# A nanobody against the UPF0102 protein FDZ69_08450

A tryptophan on a helix is the most distinctive residue of this site on the bacterial UPF0102 protein FDZ69_08450. Its indole offers both a broad nonpolar face and a hydrogen bond donor, with a glutamine, an arginine and several hydrophobic side chains nearby. All structures and outcomes described here are computed, and none has been tested by experiment.

Target sequence: MTEARLSLGRLGEDLAVRHLEQRGFTILARNHRTPVGELDIVARDRSHLLFIEVKTRRSTAFGVPAEAVGARKQRQIVRAAQWYLASRRFPDLQPRFDVIAVIAGRGEPAVTHIANAFGL

Starting nanobody: QVQLQESGGGLVEAGGSLRLSCLGSGLISSLDGMGWFRQAPGKEREFVASIYFDDGATNYADSVKGRFTISRDNAKNTVYLQMSSLKPEDTAVYYCAGMSRSLRWVWGQGTQVTVSS

The two are predicted to dock like this:
């Protein structure tokens, strides 16, 4: 993984966190590692526990839509969420899997939050 | 609902081997996989090993890699933990765990493993 790609990913996650905080979500974890994979952001509000995948690009040209998460990655995220909950209890929260797509081009970054991007 | 029952725990000397079994009953089709955790006195419960049913993927804690092997007998709804080269620090209550796709965990009652020096 190149230094430039690591820097873009960190920028995207920082923007996603700011987006979430500005909207009243509480950040519970970032880059949470489990035996089966990593969770980019775990957050909550009054009613939901959010497992958030952050997708960052410099532009929308070519390739899959920024918000798309393939089936293998969805499985990995669900498994990692299971592991996050092995030692943590949130009895009043419903799990939800979101995607935050960040386009970090030359101008103001574009942040798109897709709630319930995929299900269990 | 799913119920998990561990067996095979006991006292074993350092360097020895032991095989734990976990029998699942009830709605086993609701599980994505099963695994093992352990808890020594005064310590937090820690991950040991896991196996996913759909692709057979296994994962191990670094502290047990090369010494422990998880496996599954689909016909008997049973998951095994083969432990070898046991050390006193492996002493713990070992819990079988089921991983539901609904993000809920199912836990067994635990079986004691004691490794004497």
């Amino acid at each position: 993984m190149t230094e430039a790609r690591l820097s873009l990913g960190r920028l995207g996650e920082d923007l996603a966190v700011r987006h979430l905080e500005q909207r009243g979500f509480t950040i519970l974890a970032r880059n949470h590692r489990t035996p089966v994979g990593e969770l980019d952001i775990v957050a909550r509000d009054r009613s939901h526990l959010l497992f958030i995948e952050v997708k960052t690009r410099r532009s929308t040209a070519f390739g899959v839509p920024a918000e798309a998460v393939g089936a293998r990655k969805q499985r990995q995220i669900v498994r990692a969420a299971q592991w996050y909950l092995a030692s943590r209890r949130f009895p009043d929260l419903q799990p939800r899997f979101d995607v935050i797509a960040v386009i970090a081009g030359r101008g103001e970054p574009a942040v798109t939050h897709i709630a319930n991007a995929f299900g269990l | 609902q799913v119920q998990l029952q561990e067996s095979g725990g006991g006292l074993v000397e350092a360097g020895g081997s032991l095989r734990l079994s976990c029998l699942g009953s009830g709605l086993i089709s609701s599980l994505d996989g099963m695994g093992w955790f352990r808890q020594a006195p005064g310590k937090e419960r820690e991950f040991v090993a896991s196996i996913y049913f759909d692709d057979g993927a296994t994962n191990y804690a670094d502290s047990v890699k090369g010494r422990f092997t998880i496996s599954r007998d689909n016909a008997k709804n049973t998951v095994y933990l083969q432990m070898s080269s046991l050390k006193p620090e492996d002493t713990a209550v070992y819990y079988c765990a089921g991983m539901s796709r609904s993000l809920r965990w199912v836990w067994g009652q635990g079986t004691q493993v004691t490794v004497s020096s």

Numbering runs sequentially along each chain and follows no antibody scheme. In the starting model, binder F37, F47, S50, M99 and W105 surround target W83, and binder Y52 forms a hydrogen bond to it. The binder's CDR2 aspartates pair with target R75 and R79, while its CDR3 lies against target Q82 and the neighbouring hydrophobic residues. Each round makes replacements in the template, meaning the best design so far.

Round 1. With Y52F and R101G, predicted binding goes down sharply. In the template, binder Y52 of CDR2 rests against target V36 and R79 and hydrogen bonds to W83, whereas binder R101 of CDR3 only grazes target Q82 and L120. The variant cannot be placed reliably on the target. Phenylalanine keeps the ring but lacks the hydroxyl, so the lost hydrogen bond is a plausible cause, although glycine may also loosen CDR3.

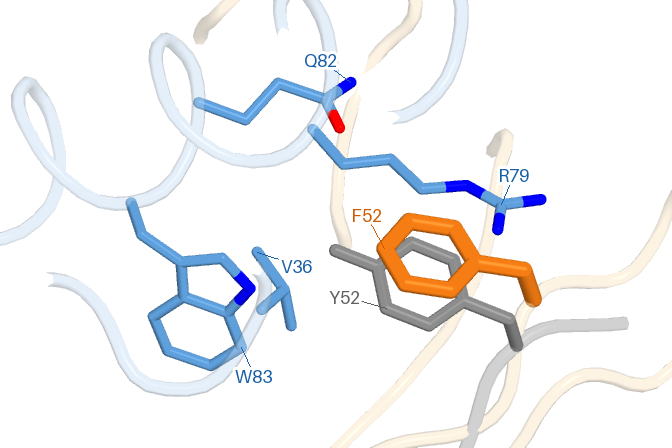
Y52F is shown near target V36, R79, Q82 and W83, with the old side chain gray, the new one orange and target residues blue. Each close-up shows one of several predicted models, with close polar atoms joined by dashes; only those that persist from model to model count as bonds in the text.

Round 2. Due to Y52H and L103V, the modelled interaction is severely undermined. Binder L103 of CDR3 normally lies against target Q82, L85, P95, F97 and L120, a largely hydrophobic patch. Valine may be too short to fill it, and histidine may lack the reach of tyrosine toward target W83. No dependable binding mode emerges, and either replacement could be responsible.

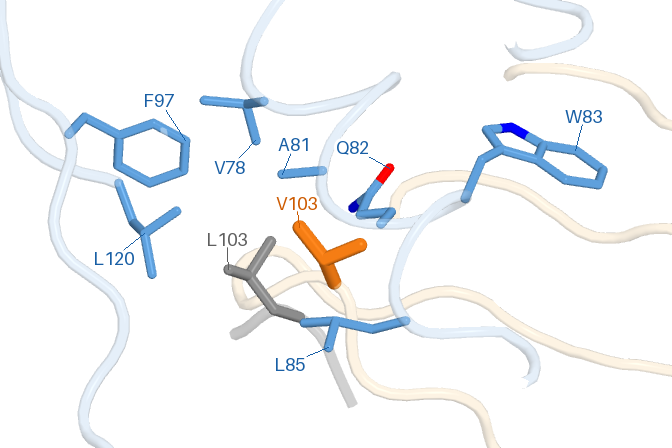
L103V, laid onto the template's pose, is shown with target residues including Q82, L85, F97 and L120.

Round 3. Y52V with S100R is likely a major setback. Valine has neither the ring nor the hydroxyl of binder Y52. Binder S100 bonds to target Q82 through its own backbone, which arginine could also do, but the long cationic side chain may crowd the loop. The model settles on no convincing complex, and the two effects cannot be separated.

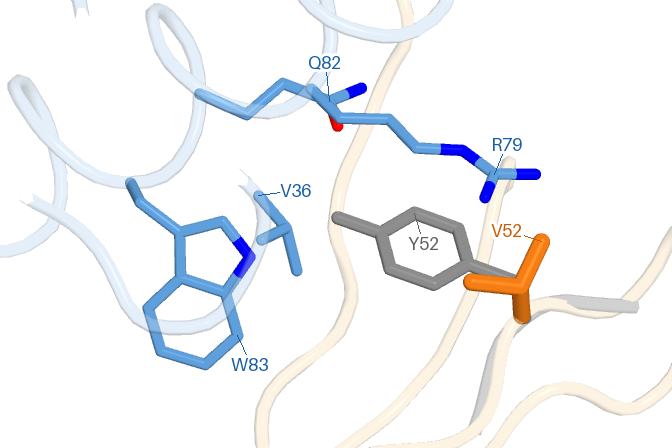
Y52V is superimposed on the template's pose beside target V36, R79, Q82 and W83.

Round 4. With Y52A, D54P and R101L, expected binding goes down. The nanobody adopts a different pose, in which its A52 touches target P35 in place of the tyrosine's partners V36, R79 and W83. Proline removes the salt bridge from binder position 54 to target R79 and finds no lasting contact, while binder L101 merely brushes that arginine. The new arrangement seems a poor exchange for the polar bonds given up.

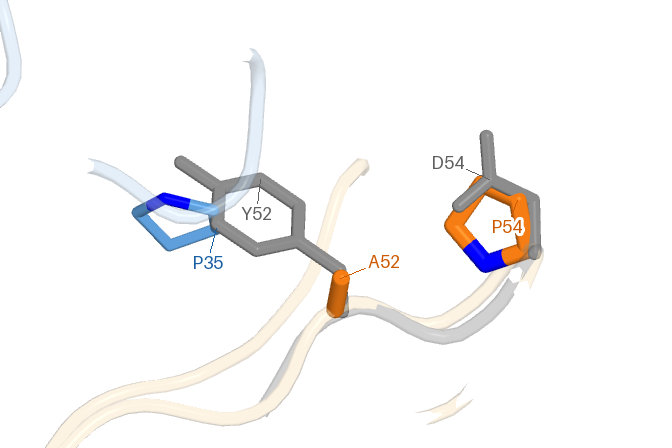
Y52A and D54P are shown with target P35, the old binder being laid onto the new pose.

Round 5. Due to L103Y and W105A, the predicted interaction is greatly weakened. Binder W105 of CDR3 lies against target Q82, W83 and A86 and hydrogen bonds to the backbone of Q82. Alanine can supply neither that surface nor that side-chain bond, and tyrosine may be too bulky for the patch that holds binder L103. The variant's placement is uncertain.

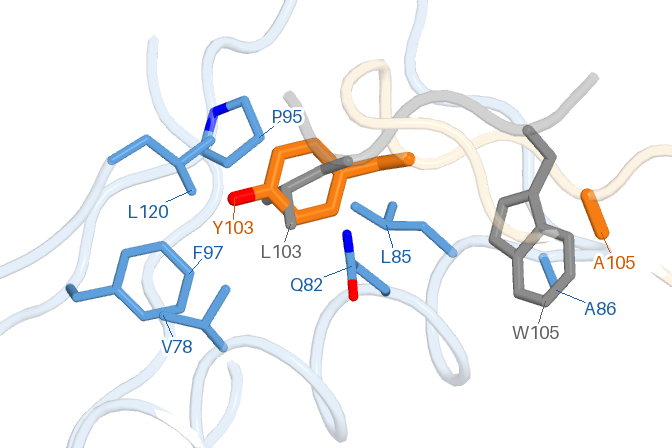
L103Y and W105A appear with target residues including Q82, L85, A86 and F97.

Round 6. A57S with R101Y is likely an improvement. Binder position 57, in CDR2, loses its faint contact with target R79, and binder Y101 only skims target L120, where arginine had skimmed Q82 as well. These marginal contacts do not explain the gain, but there are shifts elsewhere. Binder D32 of CDR1 trades a hydrogen bond to target Q82 for a salt bridge to target R79, binder D55 loses its bridge to that arginine, and the backbone of binder R104 gains a bond to target Q82. Both replacements enter the template.

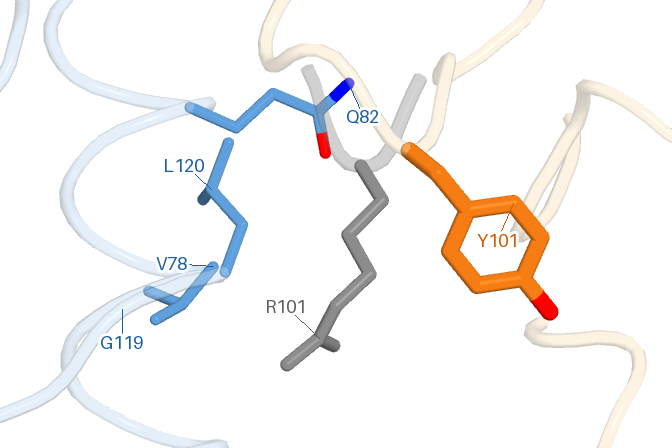
R101Y is shown with target V78, Q82, G119 and L120.

Round 7. With D32E, N59E and M99Y, computed binding falls steeply. In the template, binder D32 pairs with target R79, binder N59 lightly meets target P35 and V36, and binder M99 lies against target Q82 and W83. The variant has no trustworthy pose. A rigid tyrosine may not fit where flexible methionine does, and glutamate at 59 brings charge toward a nonpolar loop, but no single cause is isolated.

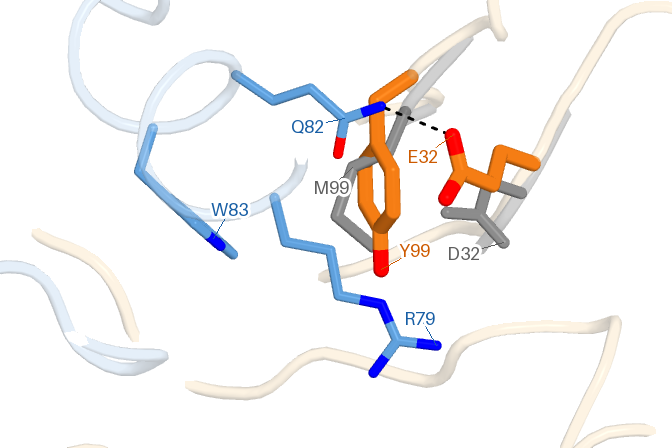
D32E and M99Y are shown beside target R79, Q82 and W83.

Round 8. Due to D32E, Y101E and R104K, the modelled interaction is reinforced. Binder E32 keeps the salt bridge to target R79, binder K104 keeps the backbone bond to target Q82, and binder E101 gives up a slight touch on target L120. Elsewhere, framework F37 gains contact with target A86, and binder D54 loses a bridge to target R75. Added negative charge may suit a site bearing arginines, though the credit cannot be divided. All three replacements are carried forward, and the tolerance of E32 suggests that the loss in round 7 owes more to N59E or M99Y.

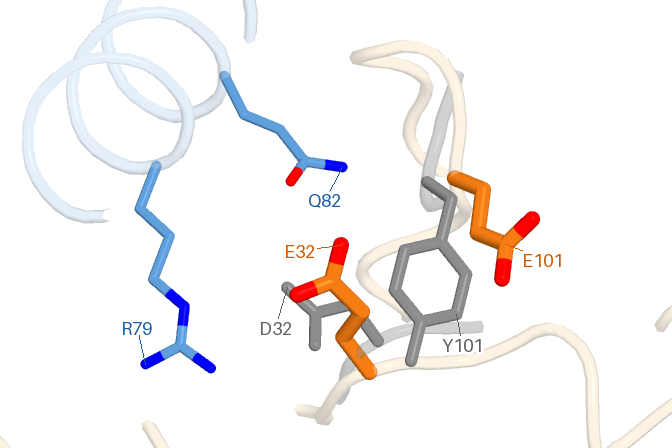
D32E and Y101E appear with target R79 and Q82.

Round 9. Y52A with N59D is likely a serious setback. Alanine strips away the ring that meets target V36 and R79, along with the hydrogen bond to W83. Aspartate puts a charge where neutral binder N59 rests on target P35. Either change could explain why the model finds no clear way to seat the nanobody.

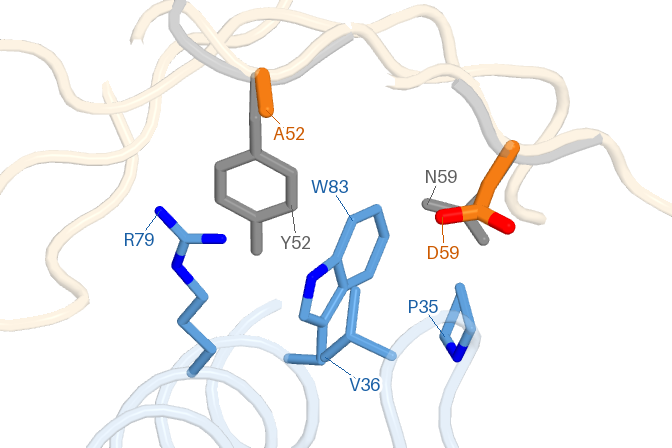
Y52A and N59D, laid onto the template's pose, are shown with target P35, V36, R79 and W83.

Round 10. With S102I and L103R, predicted binding drops a long way. Binder S102 hardly reaches target L120, but binder L103 nestles among target V78, Q82, L85, P95, F97 and L120. Burying an arginine there would cost it its hydration with no acidic partner in return. That seems the likelier reason for the lack of a reliable complex, although isoleucine at 102 may contribute.

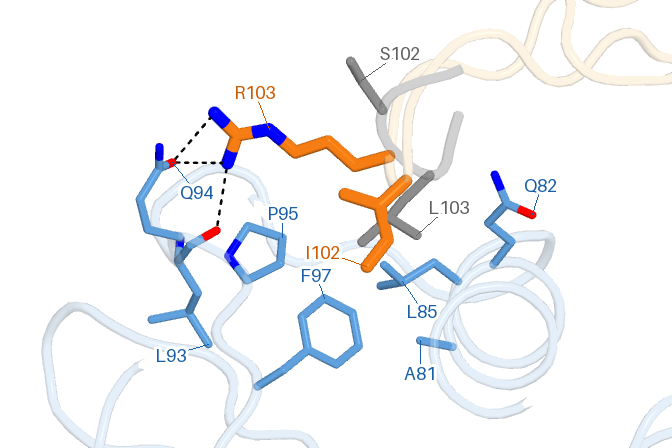
L103R and S102I are shown with target residues including Q82, L85, P95 and F97.

Round 11. Due to Y52E and S102V, the expected interaction is badly undermined. Glutamate might in principle pair with target R79, but it offers no aromatic surface to replace the tyrosine against that residue and V36. Valine alters a binder position with only a glancing contact to target L120. The pose is unresolved, and the missing tyrosine is the stronger suspect.

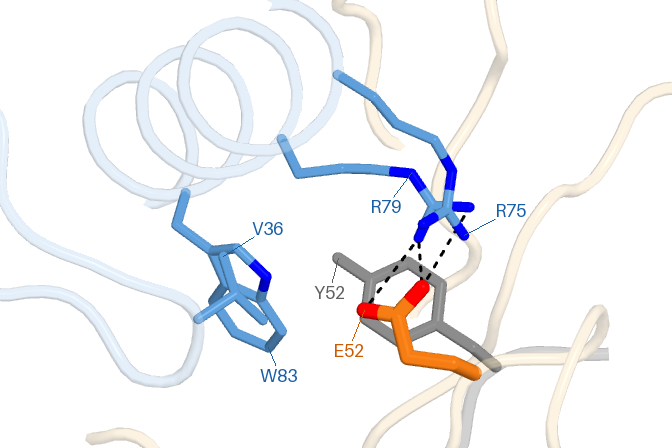
Y52E is shown near target V36, R75, R79 and W83.

Round 12. The combination of D54E, N59H and W105Y is likely a large step back. The replacements look mild, yet each alters a working contact: binder D54 with target R79, binder N59 with target P35, and binder W105 with target Q82, W83 and A86. Tyrosine is smaller than tryptophan and holds its donor elsewhere, so it may miss the backbone of target Q82. No credible pose is available to check this.

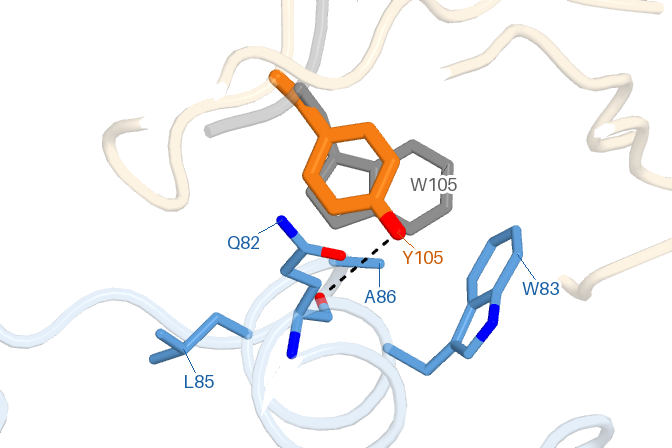
W105Y appears beside target Q82, W83, L85 and A86.

Round 13. With S102N and K104H, predicted binding goes up. Binder N102 grazes target L120 as serine did, and binder H104 retains the bond to target Q82. That bond comes from the binder's backbone, which is probably why arginine, lysine and histidine can all support it. The contacts leave the gain unexplained. This variant becomes the template.

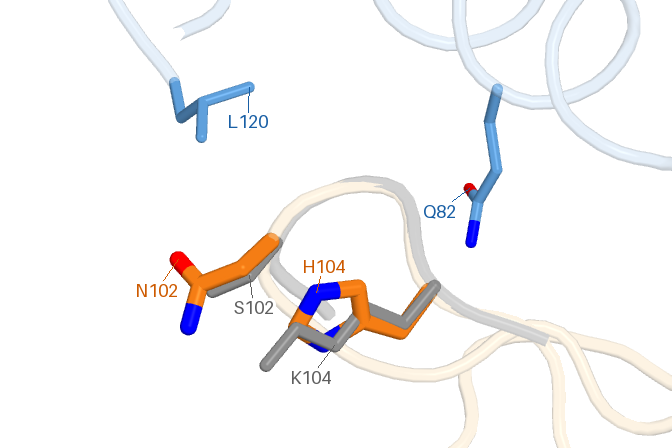
K104H and S102N are shown with target Q82 and L120.

Round 14. Due to E32I, N59R and L103I, the computed interaction is heavily undermined. Binder I103 still covers the hydrophobic patch, adding target F97 and a backbone bond to target Q82. Binder R59 hydrogen bonds to the backbone of target P35, where asparagine simply rested, and binder W105 gains contact with target L85. However, binder I32 forfeits the salt bridge to target R79 for a faint touch on Q82, and binder M99 loses its contact with target W83. These losses may outweigh the additions, a reminder that new contacts need not make a better interface.

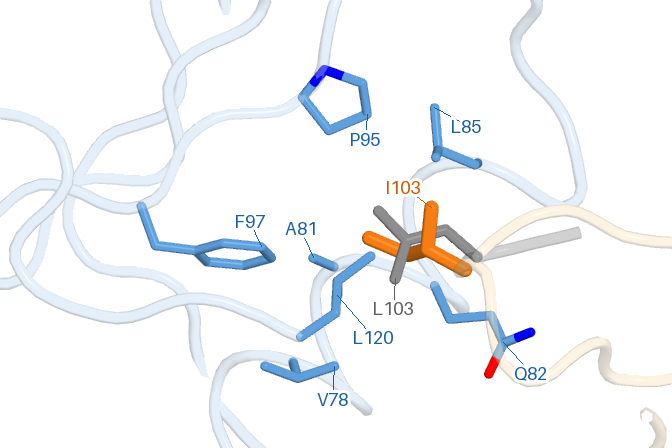
L103I is shown among target residues including Q82, L85, P95, F97 and L120.

Round 15. The set Y52E, N59W and L103H is likely a severe setback. The binder loses the tyrosine that bonds to target W83, acquires a bulky indole where asparagine met target P35, and presents a polar imidazole where leucine met target Q82, L85, P95 and L120. The model cannot place it with any assurance, and all three changes are plausible causes.

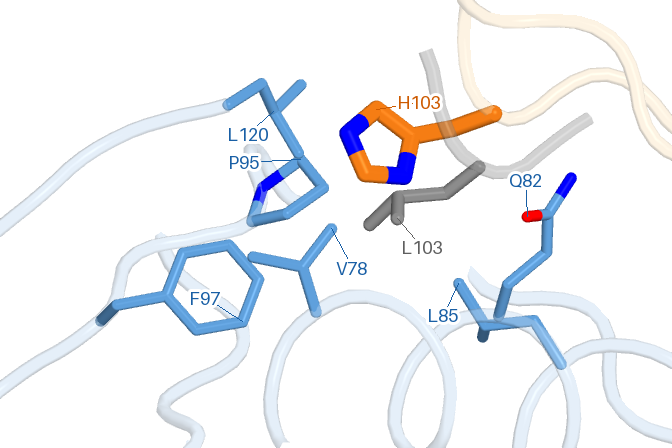
L103H is superimposed on the template's pose with target V78, Q82, L85, P95, F97 and L120.

Round 16. With N59T, M99Y and N102D, modelled binding goes far down. The template's contacts at these positions are with target P35, W83 and, marginally, L120, respectively, and the variant has no well-defined pose. As in round 7, tyrosine at 99 may crowd target W83. Both rounds also change binder N59, however, so M99Y cannot take the blame alone.

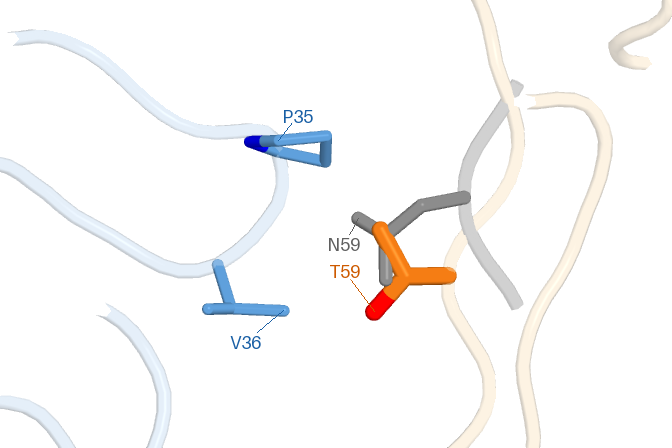
N59T is shown next to target P35 and V36.

Round 17. Due to H104R and W105Y, the predicted interaction is much weakened. In the template, binder H104 and W105 both hydrogen bond to target Q82, and the indole also lies against target W83 and A86. The variant yields no dependable complex. Since arginine at 104 supports the backbone bond in an earlier template, suspicion falls mainly on W105Y, in agreement with round 12.

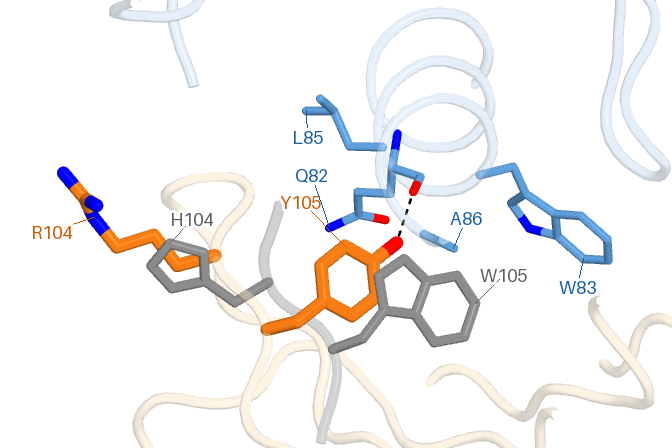
W105Y and H104R appear with target Q82, W83, L85 and A86.

The best design is the template from round 13. It differs from the start by D32E, A57S, R101E, S102N and R104H, has a confidently modelled interface, and is predicted to bind far better.

Final nanobody: QVQLQESGGGLVEAGGSLRLSCLGSGLISSLEGMGWFRQAPGKEREFVASIYFDDGSTNYADSVKGRFTISRDNAKNTVYLQMSSLKPEDTAVYYCAGMSENLHWVWGQGTQVTVSS

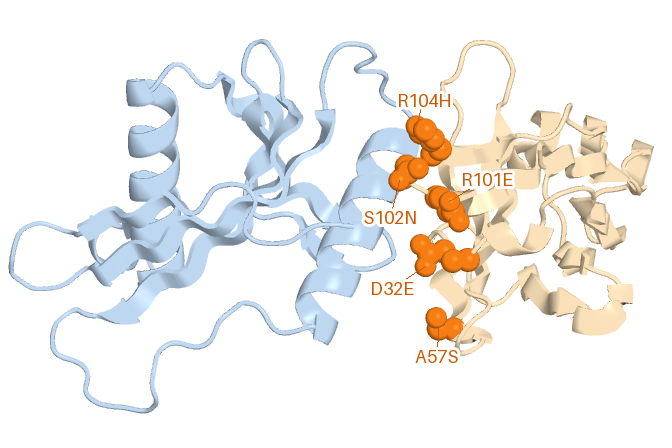
The whole final complex is shown with the target pale blue, the binder pale orange and the side chains that differ from the start as orange spheres.

The predictions favor a binder that encloses target W83 with F37, F47, S50 and M99, together with tyrosine at 52 and tryptophan at 105, two aromatics that combine packing with a hydrogen bond. They favor leucine at binder position 103 for the patch around target L85, P95 and L120, acidic side chains at binder positions 32 and 54 for target R79, and asparagine at binder position 59 against target P35. Binder positions 100 and 104 hold target Q82 through their backbones, so loop shape probably matters there.

The predicted gains come with replacements at the binder's peripheral positions 57, 101 and 102, and with those at 32 and 104 that preserve an existing bond. Although every replacement is tested in company, the predictions argue against removing the charge at 32, putting a ring at 99, or exchanging Y52, L103 or W105, even for a close chemical relative.